# Side-chain changes in a minibinder against a bacterial cupin

Target, a bacterial cupin type-2 domain-containing protein: MKKTRSNTFILEKEIAWEPAGEGIVRQIMGYDGQVMLVKVKFEQGAIGTPHTHYHTQTTYVASGKFEFTVNGEKQIVETGDGVYIEPDAEHGCVCLEAGILIDCFSPMRADFLKH

Starting minibinder, 76 residues: MTVRELMYELLEEYYERGLKGESLGAFMEVYFEWARIMADIVDAAGDEELQRLYFDMAEYFQKKGYETVKENLARR

Predicted starting complex, target first:
């Protein structure tokens, strides 16, 4: 049962990975109505399909190497780098070396909680 | 009044208030207040159906309100 907000402590081993596209899985690592933190794991070669959303997003590269495209601007980012994605900015990425992205959204991605 | 009826009344009140804001930021502050109040109410009720309703309402508030506020600002 999905709560309206997460517990104070979110332990990775207690959370199932959810499909998030071919070669991509995710875990929701905390949320309330204002914010959501999501861990996204990519296989090498996997593509985060270009899209838009009204949520503000910041992304931290916890491991690996990715080519991000944001509003047509391309940049290779790797472990330790960040990406700022303003509302409605079209963005996508290609995973160059398998890794993990930490996405933060505000407001929360309520669409991730409905199912 | 039922919890469900209260949820609909609060959605209407806060959503309409949010749409009167002069910026997307002002709208989102109203949404954040609404979301916090709703989370307290729904968590206290402990009802899975009301939790699903809350997520639907939150998505509606976020998406439709964002679109409406953006359109209103662009017409000025």
């Amino acid at each position: 049962m999905k709560k309206t907000r997460s517990n104070t402590f979110i332990l990775e081993k207690e959370i199932a990975w959810e499909p998030a596209g071919e070669g991509i899985v995710r875990q929701i690592m905390g949320y309330d109505g204002q914010v959501m933190l999501v861990k996204v794991k990519f296989e090498q070669g996997a593509i985060g399909t270009p899209h838009t959303h009204y949520h503000t997003q910041t992304t931290y590269v916890a491991s690996g190497k990715f080519e991000f495209t944001v509003n047509g601007e391309k940049q290779i980012v790797e472990t330790g780098d960040g990406v700022y994605i303003e509302p409605d900015a079209e963005h996508g990425c290609v995973c160059l070396e398998a890794g993990i992205l930490i996405d933060c959204f505000s407001p929360m991605r309520a669409d991730f909680l409905k199912h | 009044m039922t919890v469900r009826e209260l949820m609909y009344e609060l959605l209407e009140e806060y959503y309409e208030r949010g749409l009167k804001g002069e910026s997307l930021g002002a709208f989102m502050e109203v949404y954040f207040e609404w979301a916090r109040i709703m989370a307290d109410i729904v968590d206290a009720a402990g009802d899975e159906e009301l939790q699903r309703l809350y997520f639907d309402m939150a998505e509606y508030f976020q998406k439709k309100g964002y679109e409406t506020v953006k359109e209103n600002l662009a017409r000025r």

Binder helices 2 and 3 lie across a site made mostly of loops: the target's N-terminal Met1 to Arg5, Gly33 and Gln34, Tyr54, Pro87 and Asp88, and the partly helical stretch from Pro107 to Lys114. All structures and binding effects here are computed and would need experimental confirmation. Each variant is compared with its parent, the best design so far.

## p.Lys63Arg

Binder Lys63, on helix 3, rests against target Tyr54. The predicted verdict on arginine is essentially unchanged binding, so lysine stays. Arginine meets the same ring, suggesting that either long, basic side chain serves.

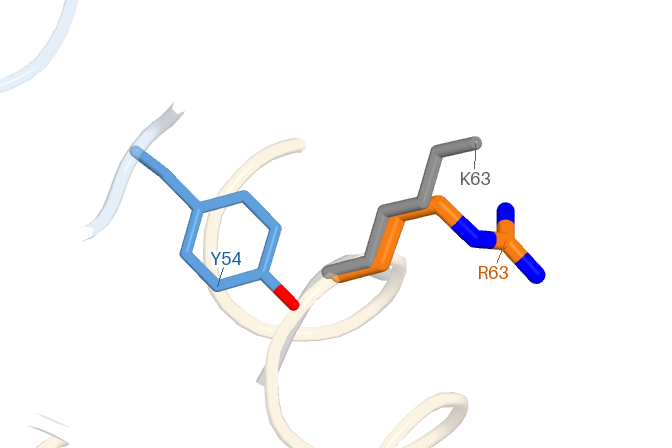
The p.Lys63Arg mutation beside target Tyr54, with the old side chain gray, the new one orange and the target blue. Each close-up shows one of several predicted models, with close polar atoms joined by dashes; the text follows the consensus of the predictions, so the two can differ.

## p.Phe55Ile

Binder Phe55, on helix 3, contacts target Lys2, Thr4, Met108 and Leu113. For the isoleucine variant, predicted binding improves, and it becomes the parent. Ile55 settles against target Ala110 and Leu113, where a compact, branched hydrophobe may fit more easily than a ring.

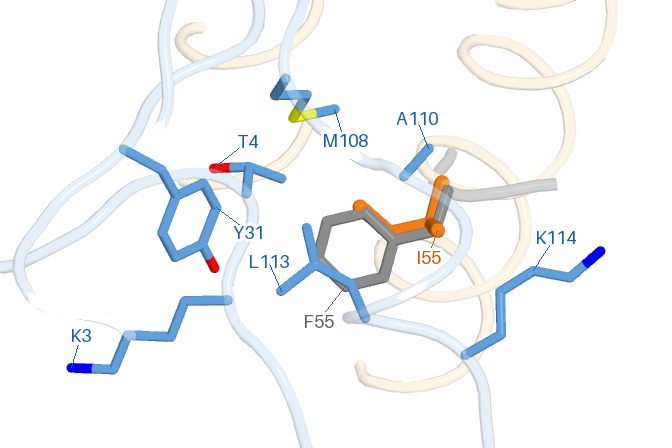
The p.Phe55Ile mutation among target Lys3, Thr4, Met108, Ala110 and Leu113.

## p.Ala35Leu

Binder Ala35, on helix 2, just grazes target Gly33. Relative to the parent, leucine is predicted to make a far poorer binder. Leu35 presses on Gly33, while binder Tyr31 loses its hydrogen bond and packing there and Ile55 leaves target Ala110. The added bulk probably crowds out the tyrosine.

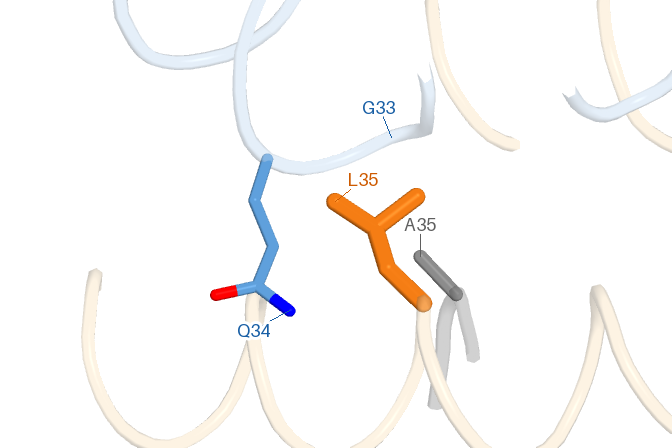
The p.Ala35Leu mutation near target Gly33 and Gln34.

## p.Arg52Thr

Binder Arg52, on helix 3, leans on target Met1. With threonine, modelled binding holds, and the parent stands. Thr52 makes no lasting target contact, so the arginine's contribution appears dispensable.

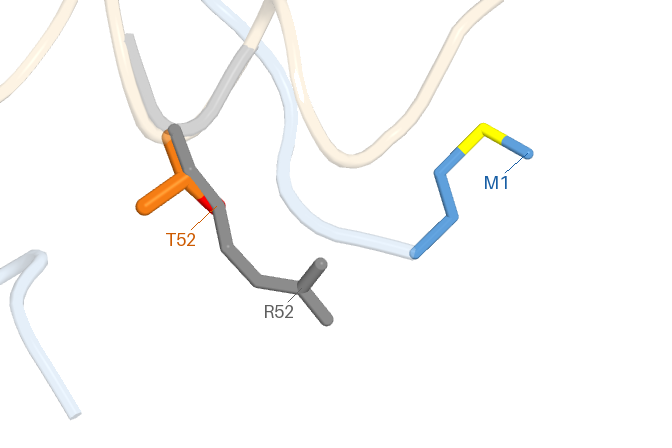
The p.Arg52Thr mutation with target Met1.

## p.Tyr31Ile

Binder Tyr31, on helix 2, lies against target Gly33 and Pro107 and hydrogen-bonds to the glycine's backbone. The computed verdict on isoleucine is greatly reduced binding. Ile31 has no stable hold on the target, and binder Glu48 also loses target Met1. Isoleucine presumably lacks both the reach and the hydroxyl needed here.

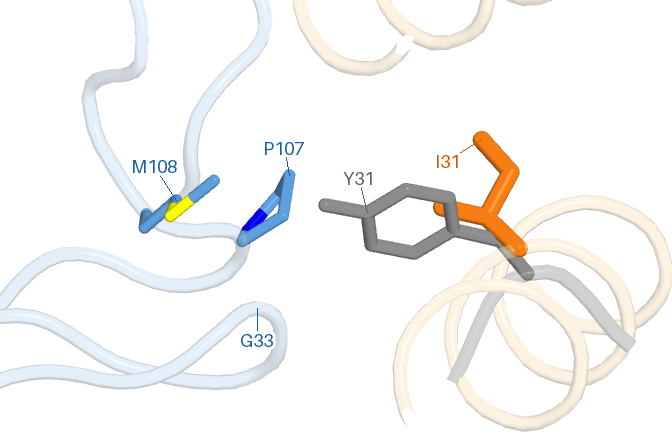
The p.Tyr31Ile mutation with target Gly33, Pro107 and Met108.

## p.Met28Phe

Binder Met28, on helix 2, touches target Pro107. For the phenylalanine variant, binding is expected to improve, and the mutation is carried forward. The partner is still Pro107, so the gain may come from a better fit: aromatic faces stack well on proline rings and are less flexible than methionine.

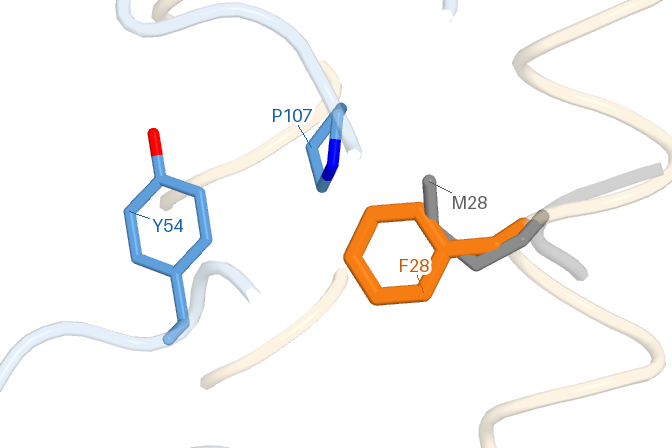
The p.Met28Phe mutation near target Tyr54 and Pro107.

## p.Tyr54Ser

The binder's own Tyr54, on helix 3, contacts target Thr4 and Met108. Relative to the parent, serine makes a better binder in the prediction, and it is kept. Ser54 hydrogen-bonds to Thr4, while binder Asp43 gives up its bond and packing there. Binder Gln51 now meets target Lys3 and bonds to the Thr4 backbone, and binder Ala39 reaches target Arg5. Removing the ring seems to let the target's N-terminal segment settle differently against the helices.

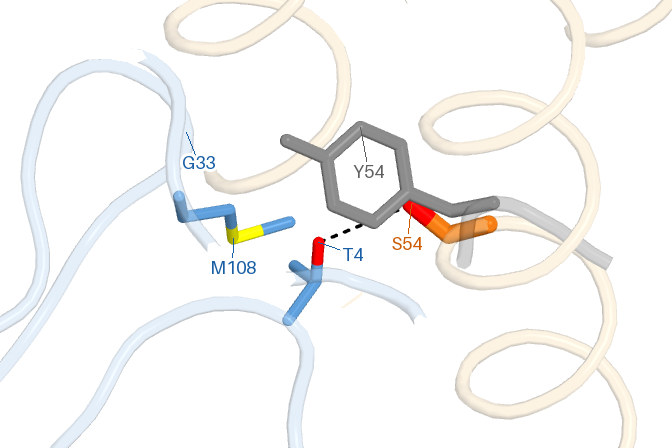
The p.Tyr54Ser mutation with target Thr4, Gly33 and Met108.

## p.Ile37Thr

Binder Ile37, on helix 2, has no persistent target partner. With threonine, computed binding holds, leaving the parent in place. Thr37 is equally uninvolved, which probably explains the indifference.

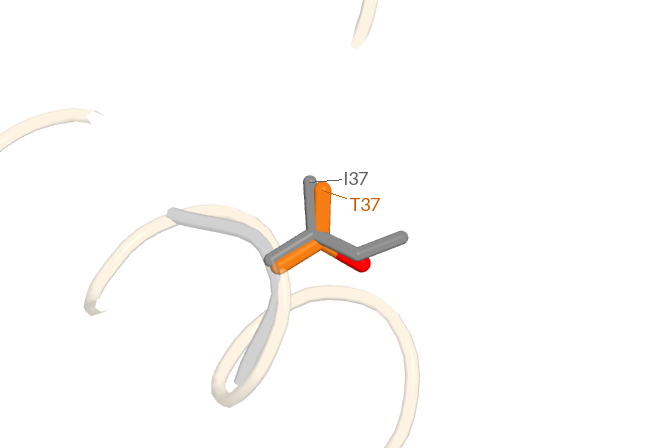
The p.Ile37Thr mutation, with no target residue near enough to draw.

## p.Ile55Phe

In the current parent, binder Ile55 sits among target Lys2, Lys3, Thr4 and Leu113. The predicted verdict on restoring phenylalanine is much weaker binding. The ring keeps only Thr4 and Leu113. Binder Gln51 loses its bond to the Thr4 backbone, Glu59 leaves target Ala110, and Asp43 trades its salt bridge with target Arg5 for hydrogen bonds to Thr4. The ring probably displaces the N-terminal segment, and isoleucine is favored with either tyrosine or serine at binder position 54.

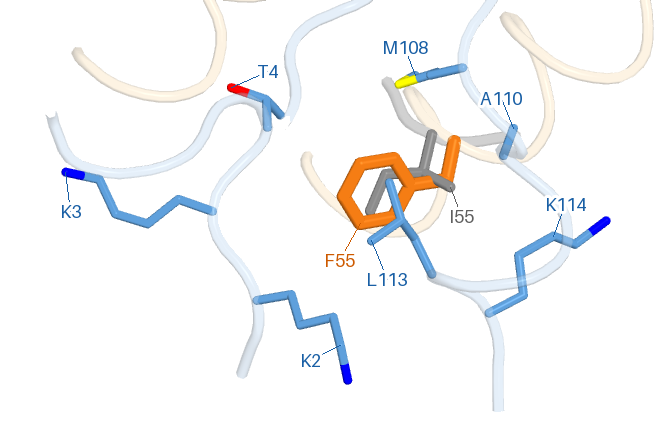
The p.Ile55Phe mutation among target Lys2, Lys3, Thr4 and Leu113.

## p.Thr68Ile

Binder Thr68, on helix 3, lies outside the interface. For the isoleucine variant, predicted binding stays about the same, and threonine is retained. Ile68 also finds no regular partner, so its hydrophobic surface apparently adds nothing.

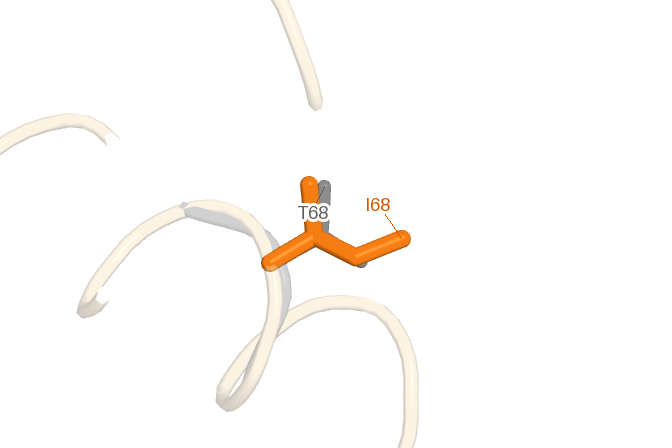
The p.Thr68Ile mutation, with no target residue within drawing distance.

## p.Phe32Ser

Binder Phe32, on helix 2, rests on target Gln34. Relative to the parent, serine is modelled as an equivalent binder and is not adopted. Ser32 still touches Gln34, and binder Arg36 gains a hydrogen bond to that residue, perhaps offsetting the missing ring.

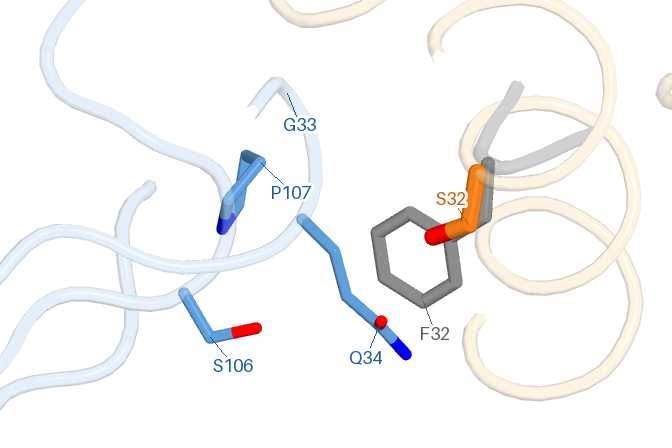
The p.Phe32Ser mutation near target Gly33, Gln34, Ser106 and Pro107.

## p.Phe28Gly

Binder Phe28 lies against target Pro107. With glycine, predicted binding worsens sharply. The binder can no longer be placed reliably, so no new contacts can be read. Glycine removes the side chain that methionine and phenylalanine both offer the proline, and it may also destabilize helix 2.

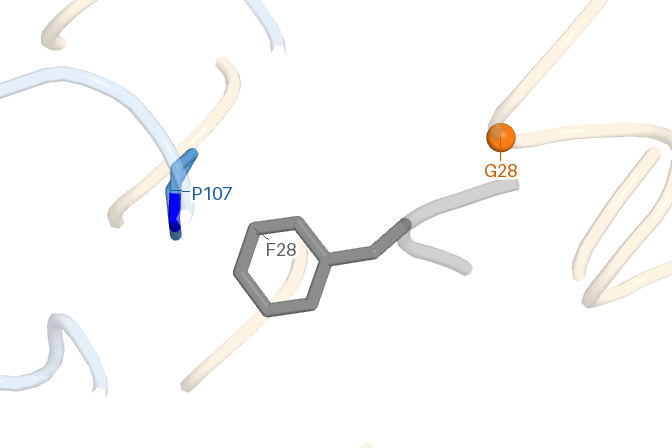
The p.Phe28Gly mutation with target Pro107.

## p.Glu48Ile

Binder Glu48, early in helix 3, contacts target Met1. The computed verdict on isoleucine is little change in binding, so glutamate stays. Ile48 keeps the contact, suggesting that charge matters little here.

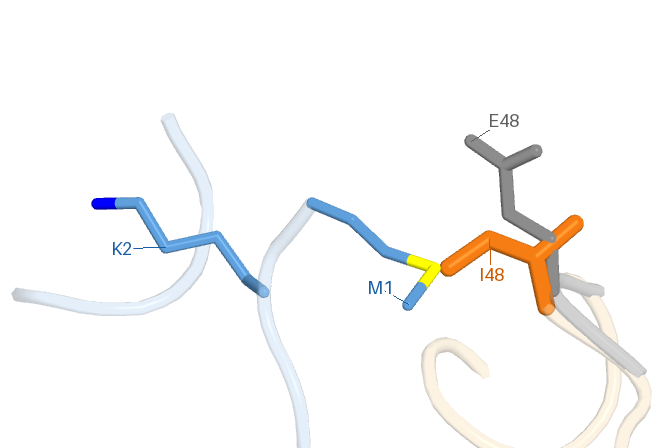
The p.Glu48Ile mutation beside target Met1 and Lys2.

## p.Val42His

Binder Val42, on helix 2, only brushes target Thr4. For the histidine variant, binding is expected to deteriorate. His42 makes fuller contact with Thr4, but binder Gln51 and Ile55 both lose target Lys3. The larger side chain may nudge the N-terminal segment away from helix 3.

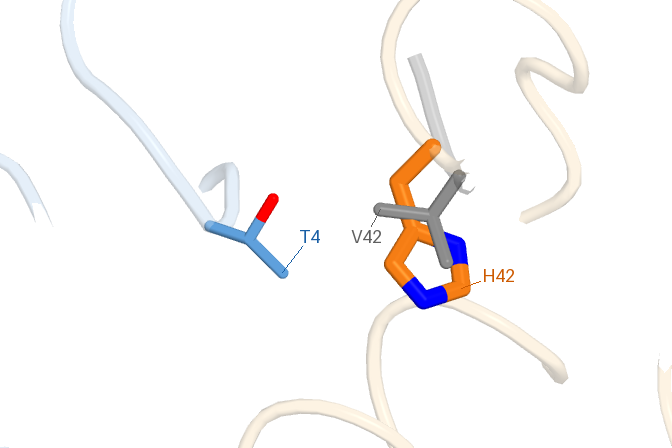
The p.Val42His mutation beside target Thr4.

## p.Gln62Met

Binder Gln62, on helix 3, nestles against target Tyr54 and Pro107, hydrogen-bonding to that tyrosine and to the backbone of target Met108. Relative to the parent, methionine is predicted to make a much poorer binder. No trustworthy bound arrangement emerges. Methionine is similar in size but cannot reproduce the amide's hydrogen bonds, which is the likely cause.

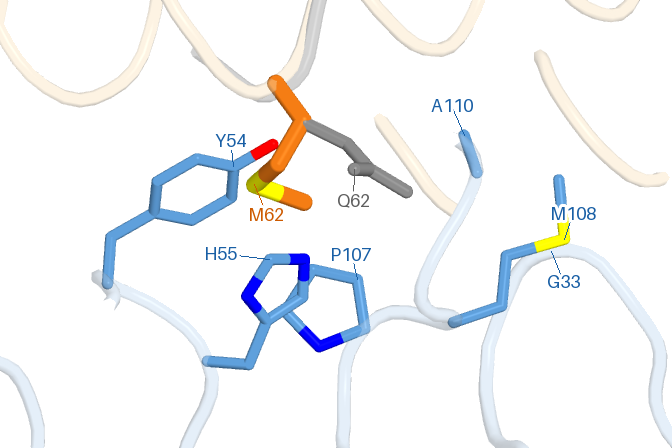
The p.Gln62Met variant laid onto the parent's pose, near target Tyr54, Pro107 and Met108.

## p.Ala39Trp

Binder Ala39, on helix 2, touches target Arg5. With tryptophan, modelled binding worsens greatly. Trp39 contacts target Arg5 and Asp32, but binder Ile55 loses target Thr4. The indole plausibly acts as a wedge where alanine allows close approach.

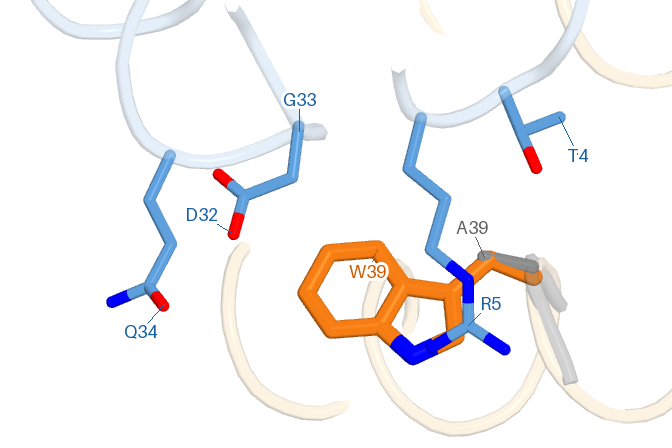
The p.Ala39Trp mutation among target Thr4, Arg5, Asp32, Gly33 and Gln34.

## The design with p.Met28Phe, p.Tyr54Ser and p.Phe55Ile

The best design combines these three mutations. It is predicted to bind far better than the start, and its interface is modelled with confidence.

Final sequence: MTVRELMYELLEEYYERGLKGESLGAFFEVYFEWARIMADIVDAAGDEELQRLSIDMAEYFQKKGYETVKENLARR

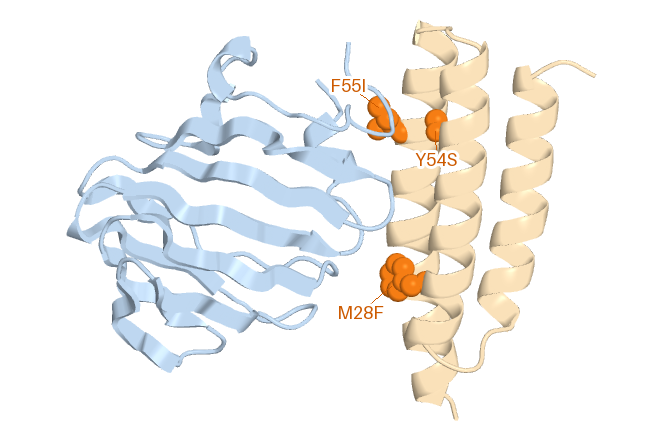
The final complex, with the target pale blue, the binder pale orange and side chains that differ from the start as orange spheres.

## What this target wants from a binder

Around target Pro107, the predictions favor phenylalanine at binder position 28, a tyrosine at 31 that reaches the target's Gly33 backbone, and a glutamine at 62 that bonds to target Tyr54 and the Met108 backbone. Along the target's N-terminal segment, they favor a small hydrogen-bonding residue at binder position 54 and a branched aliphatic one at 55, supported by Gln51.

Salt bridges border this core: binder Asp40 and Asp43 with target Arg5, Asp56 and Glu59 with target Lys114, and Lys70 with target Asp88, which also bonds to binder Tyr66. No variant tests these positions directly. Binder positions 32, 37, 48, 52, 63 and 68 tolerate the substitutions tried.

The predictions argue against bulk at binder positions 35, 39 and 42, phenylalanine at 55, glycine at 28, and nonpolar replacements at 31 or 62. On this site, a larger side chain can gain a contact of its own while costing its neighbors theirs.